# Fitting a helical minibinder to a DUF2325 protein

The target is a DUF2325 domain-containing protein from Bacillales.

Target sequence: MKTVAIIGGSQTETFKKMGEKRGLIIEHHNGKTGGGSVEHYFQRIINKADVIIILKGAISHSSMWAVRELAEKKGKKIDYHDGFGASGALEKALQLSLPMPRKVSMTKAVE

Starting binder, 72 residues: SNQRLADEILEIIEKVDEIGNRVGDPFSEAEAIVAGKSRRARRMVKREKRFFFGIYQSILEFLDALLHRANQ

The target's site combines a loop carrying Ser10 and Gln11, a helix presenting Glu13, Thr14, Lys17, Met18 and Lys21, and the Gly83–Phe84–Gly85 loop, which leads into helical Ala86 and Ser87. The binder meets it with two helices.

All structures and binding changes here are computed predictions, not measurements. Each mutant is built on and compared with the baseline, the best design so far. Substitutions always refer to the binder.

## The polar contacts and the rim

Q: Could E14S, D17E and D64N together weaken the interaction?

A: Yes, weaker binding is predicted. On helix 1, Ser14 loses the salt bridges to target Lys21 and Arg22, while Glu17 keeps its hydrogen bonds but leaves target Met18. Asn64, on helix 2, also keeps its hydrogen bonds. Lost charge pairing may be the cost, but no substitution is isolated.

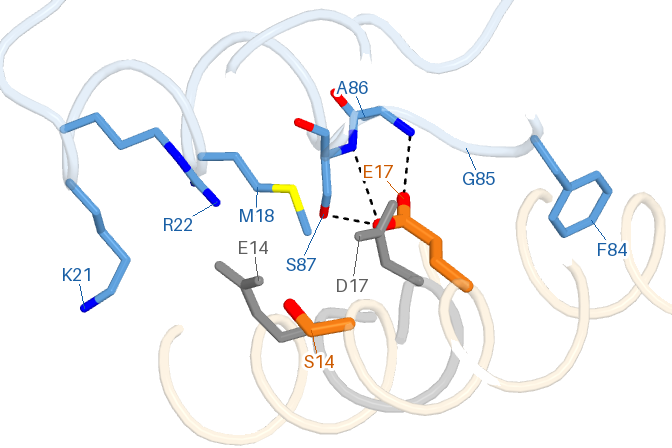
D17E and E14S near target Met18, Lys21, Arg22 and Ser87, with old side chains gray, new ones orange and target residues blue. The close-ups each come from a single predicted structure, whose polar contacts are dashed; the text counts only contacts that most of the models share.

Q: If we introduce G24I, should we expect the binder to improve?

A: Yes, improvement is expected, and G24I joins the baseline. Neither residue at this helix 1 position holds a steady contact with the target, so contacts do not explain the gain. Replacing a flexible glycine may steady the helix.

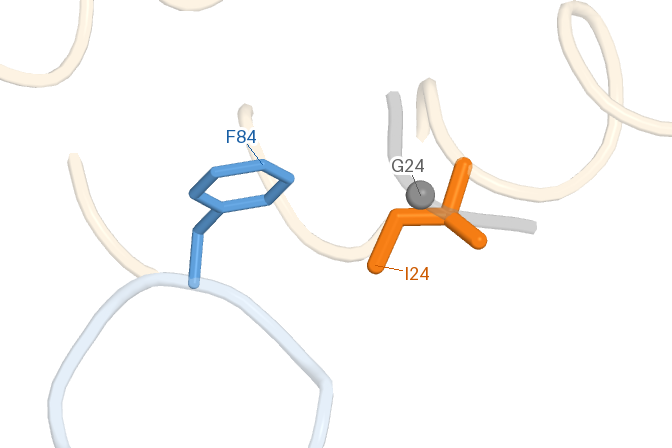
G24I beside target Phe84.

Q: Should I worry that F53A, L60K and D64N might wreck binding?

A: Yes, binding is predicted to worsen greatly, and the mutant cannot be placed reliably. In the baseline, Phe53 rests against target Phe84, Leu60 meets target Gln11, and Asp64 hydrogen-bonds to target Glu13 and Thr14. Removing a ring while changing charges may undermine helix 2's grip.

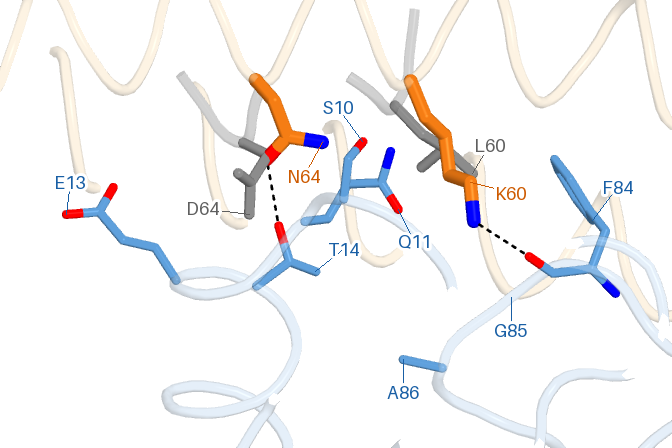
D64N and L60K near target Gln11, Glu13, Thr14 and Phe84.

## Facing the target's Glu13–Lys21 helix

Q: How does the L10T mutant compare with the baseline in affinity?

A: Its predicted affinity matches closely, so Leu10 stays. That helix 1 leucine lies against target Lys17 and Lys21, whereas threonine reaches only Lys17. The Lys21 contact seems dispensable at this position.

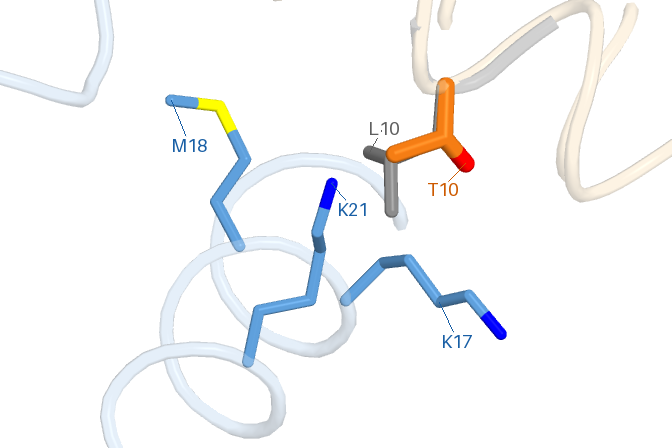
L10T with target Lys17, Met18 and Lys21.

Q: In which direction, if any, does E14F move binding?

A: Steeply downward in the prediction, with no dependable bound arrangement. Binder Glu14 lies against target Met18 and pairs with target Lys21 and Arg22. A bulky, uncharged ring cannot make those salt bridges, which probably contributes.

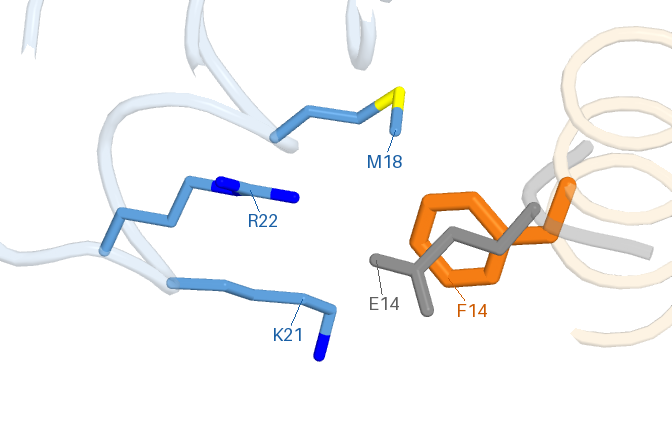
E14F with target Met18, Lys21 and Arg22.

Q: Would D64Y leave the binder binding any differently from the baseline?

A: Yes, it is predicted to bind far more weakly, and its placement is uncertain. Binder Asp64 hydrogen-bonds to the backbone of target Glu13 and Thr14 and to the Thr14 side chain. A small carboxylate suits the exposed amides at the start of a helix, where tyrosine is probably too large.

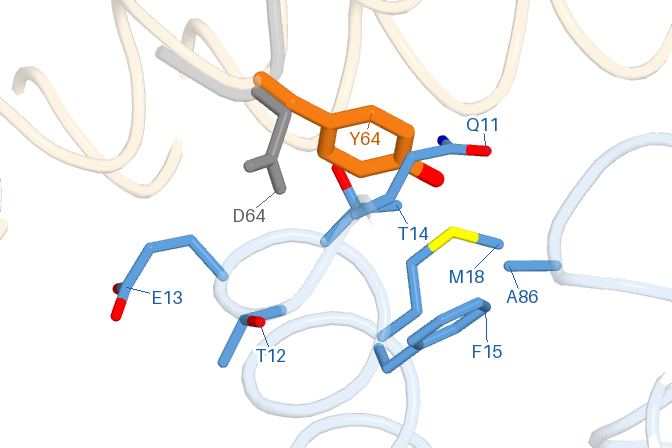
D64Y laid onto the earlier design's pose, near target Gln11, Glu13 and Thr14.

Q: Could I13Y weaken the interaction?

A: Yes, a large loss is predicted. On helix 1, Ile13 only grazes target Thr14 and Met18. Tyrosine presses against both and hydrogen-bonds to target Gln11 and the Ala86 backbone, so its own contacts do not explain the loss. Binder Asp17 and Asp64 lose some packing, hinting that the ring disturbs their fit.

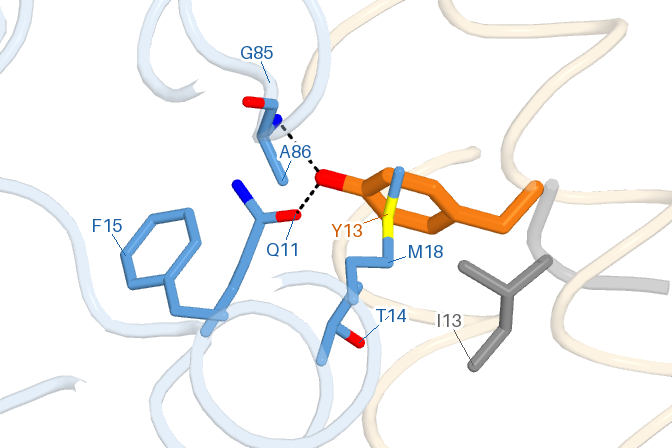
I13Y among target Gln11, Thr14, Met18 and Ala86.

## The middle of the interface and its flanks

Q: If we introduce I13V, D17S and L60A, should we expect improvement?

A: No, a decline is expected. Val13 settles against target Thr14 and Met18, and Ala60 still meets target Gln11. Ser17 keeps the hydrogen bonds to target Ala86 and Ser87 but loses aspartate's packing against Gly85 and Ser87. The missing charge may also matter, though the three effects cannot be separated.

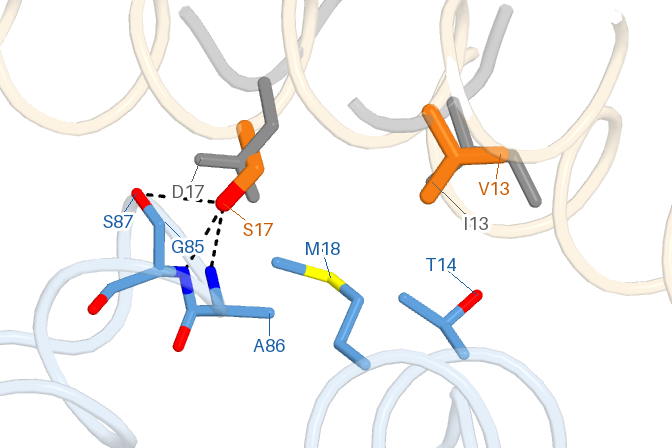
D17S and I13V near target Thr14, Met18, Ala86 and Ser87.

Q: Should I worry that L60M might wreck binding?

A: No, it is predicted to enhance binding, and L60M joins G24I in the baseline. Leucine sits against target Gln11 while methionine only brushes it, so the contacts leave the gain unexplained. A flexible, unbranched side chain may simply fit more easily.

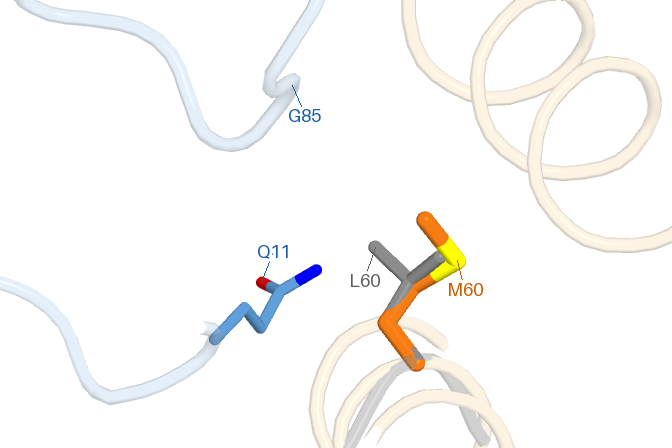
L60M with target Gln11 and Gly85.

Q: How does the L67W mutant compare with the baseline in affinity?

A: Its computed affinity falls far short, and no trustworthy complex emerges. Leu67, on helix 2, lies along target Glu13 and Lys17. Their carbon stems can suit a leucine but may leave too little room for tryptophan.

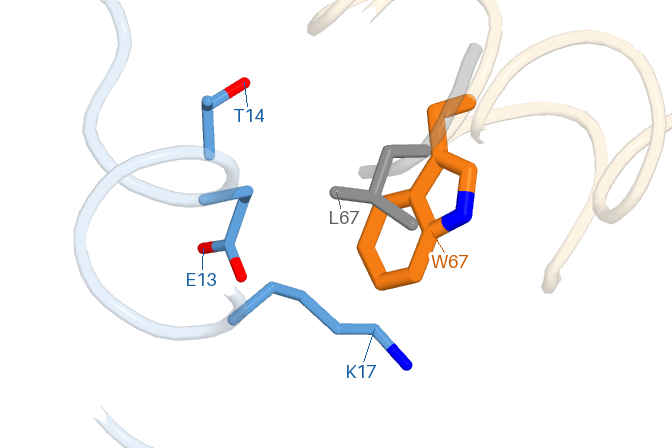
L67W with target Glu13, Thr14 and Lys17.

Q: In which direction, if any, do E14V, Y56I and D64Y move binding?

A: Predicted binding drops sharply, with no reliable placement. The mutant replaces the acid paired with target Lys21 and Arg22, the helix 2 ring against target Phe84, and the aspartate bonded to target Glu13 and Thr14. D64Y is very damaging alone and could be enough.

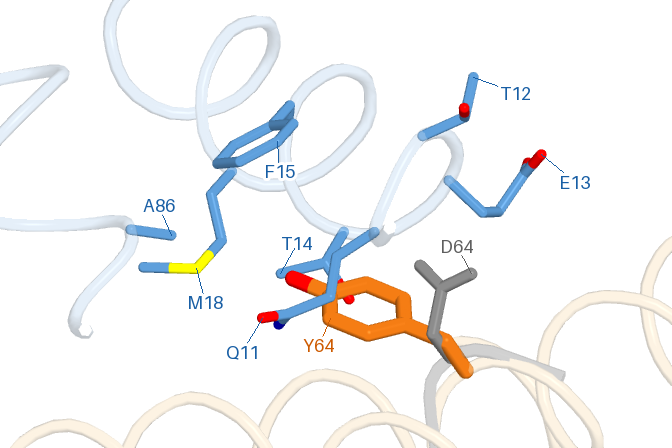
D64Y overlaid on the earlier design's pose, with target Gln11, Glu13 and Thr14.

## The target's loops and the neighbouring helix

Q: Would F53R, E61D and N71L leave the binder binding any differently?

A: No, essentially no change is predicted, and the baseline stands. Arg53 keeps contact with target Phe84 and adds hydrogen bonds to the backbone of target Asp82 and Gly83. Asp61 still bonds to target Ser10, while Leu71 trades a hydrogen bond with target Glu13 for contact with Lys17. Gains and losses along helix 2 could be cancelling.

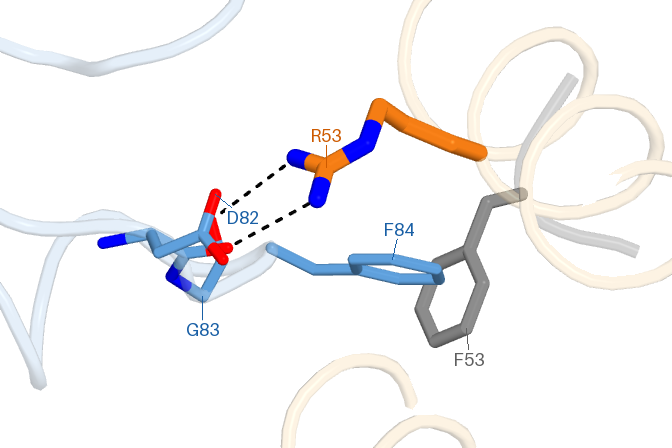
F53R with target Asp82, Gly83 and Phe84.

Q: Could E61D alone weaken the interaction?

A: Unlikely; modelled binding stays similar, and Glu61 remains. Both acids hydrogen-bond to target Ser10, so this contact seems to tolerate either length.

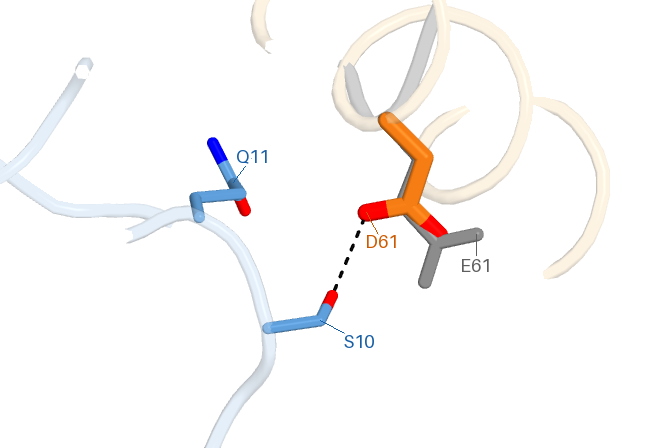
E61D with target Ser10 and Gln11.

Q: If we introduce L10Y, I13S and L67T, should we expect improvement?

A: No, a steep decline is expected, and the bound position is unresolved. In the baseline, Leu10 meets target Lys17 and Lys21, Ile13 skims target Thr14 and Met18, and Leu67 meets target Glu13 and Lys17. Making all three more polar may erode the binding face or the binder's own core.

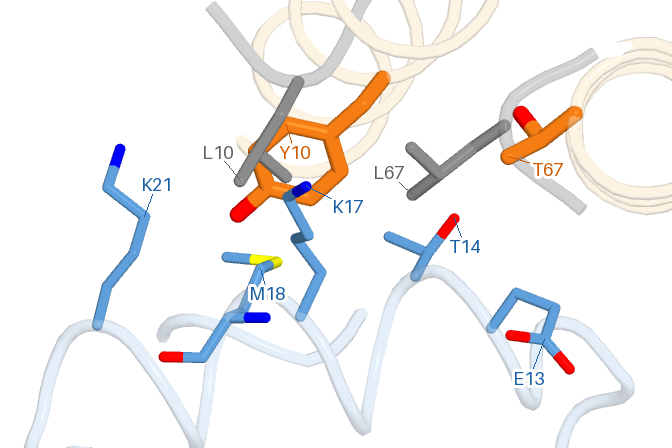
L10Y and L67T near target Glu13, Lys17, Met18 and Lys21.

Q: Should I worry that F53W might wreck binding?

A: Binding is predicted to worsen, so some concern is fair. Tryptophan keeps phenylalanine's contact with target Phe84 and also reaches Gly83. Those contacts do not account for the decline, though the larger ring may sit less comfortably against the loop.

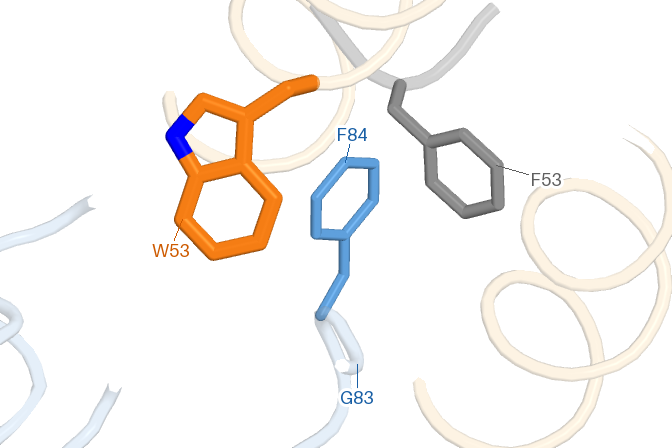
F53W with target Gly83 and Phe84.

## Across both binder helices

Q: How does the E14L mutant compare with the baseline in affinity?

A: It is predicted to fall far short. Leucine retains contact with target Met18 but gives up the salt bridges to target Lys21 and Arg22. Taken with E14F, this suggests that nonpolar packing cannot replace the negative charge here.

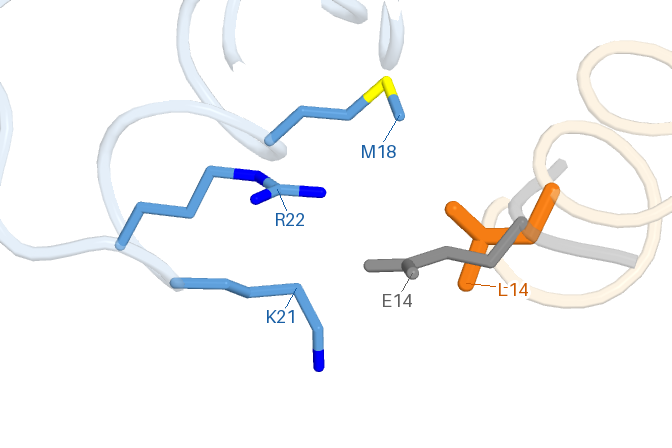
E14L with target Met18, Lys21 and Arg22.

Q: In which direction, if any, do L10F, Y56F and N71L move binding?

A: Steeply upward in the prediction, and all three enter the baseline. Phe10 keeps target Lys17 and exchanges Lys21 for Met18, a good partner for an aromatic ring. Phe56 stays against target Phe84 without tyrosine's hydroxyl, and Leu71 only brushes target Glu13, losing asparagine's hydrogen bond. Binder Asp7 also gains a salt bridge to target Lys17. Better nonpolar fit is a plausible cause, but no single substitution can take the credit.

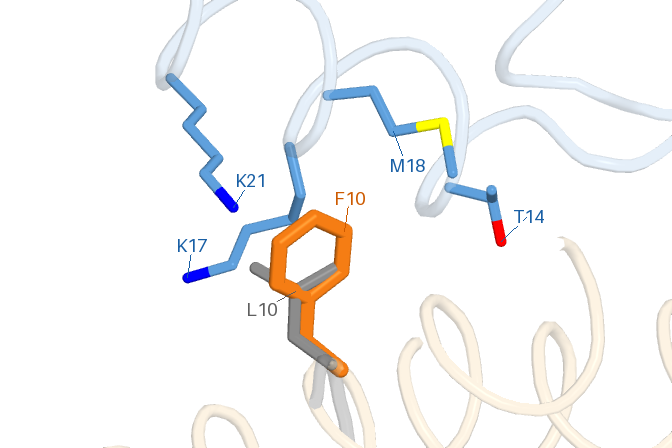
L10F with target Thr14, Lys17, Met18 and Lys21.

Q: Would M60I leave the binder binding any differently?

A: No, computed binding is about the same, and Met60 stays. In this baseline methionine lies against target Phe84. Isoleucine meets target Gln11 instead, and binder Glu61 regains its hydrogen bond to target Ser10. The two arrangements appear to serve about equally.

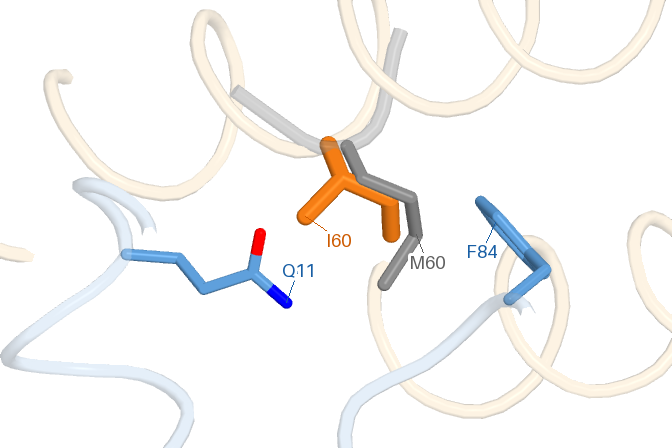
M60I with target Gln11 and Phe84.

Q: Could R40E, F53G and H68K weaken the interaction?

A: Yes, much weaker binding is predicted. Position 40, on helix 2, has no lasting target contact before or after. Gly53 hardly reaches target Phe84, where phenylalanine covers both it and Gly83, and Lys68 stays against target Glu13 without histidine's hydrogen bond. Losing the ring and loosening the helix may both hurt, though F53G is not tested alone.

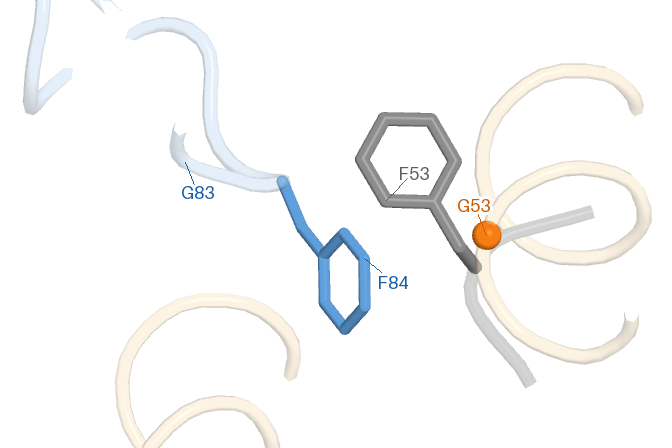
F53G with target Gly83 and Phe84.

## The whole interface

The best design carries L10F, G24I, Y56F, L60M and N71L. It is predicted to bind far better than the start, and its interface is modelled with confidence.

Its sequence: SNQRLADEIFEIIEKVDEIGNRVIDPFSEAEAIVAGKSRRARRMVKREKRFFFGIFQSIMEFLDALLHRALQ

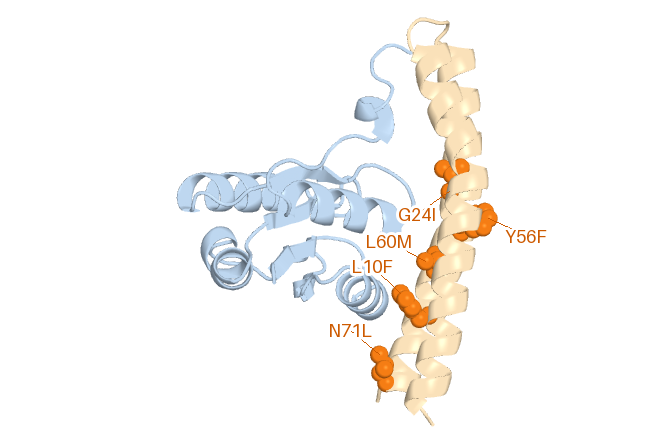
The final complex, with the target pale blue, the binder pale orange and side chains that differ from the start as orange spheres.

The predictions favor acids at three binder positions. Glu14 pairs with target Lys21, Asp64 bonds to the backbone of target Glu13 and Thr14, and Asp17 does likewise at target Ala86 and Ser87. Single substitutions support Glu14 and Asp64, whereas Asp17 is varied only in combinations.

Around target Phe84, they favor a nonpolar cluster of binder Ile24, Phe53, Phe56 and Met60, with isoleucine also acceptable at 60. Along the target's Glu13–Lys21 helix, they favor binder Phe10 and medium aliphatic side chains at 13 and 67. The evidence for Phe10 and Phe56 comes jointly with Leu71. Position 61 accepts either acid, and arginine at 53 is tolerated in one combination.

The changes to avoid, on these predictions, are removing the charge at binder position 14, placing large rings at 13, 64 or 67, and enlarging Phe53 to tryptophan. Shrinking it to alanine or glycine also looks risky. Extra contacts alone are a poor guide, since I13Y and F53W both add them while lowering predicted binding.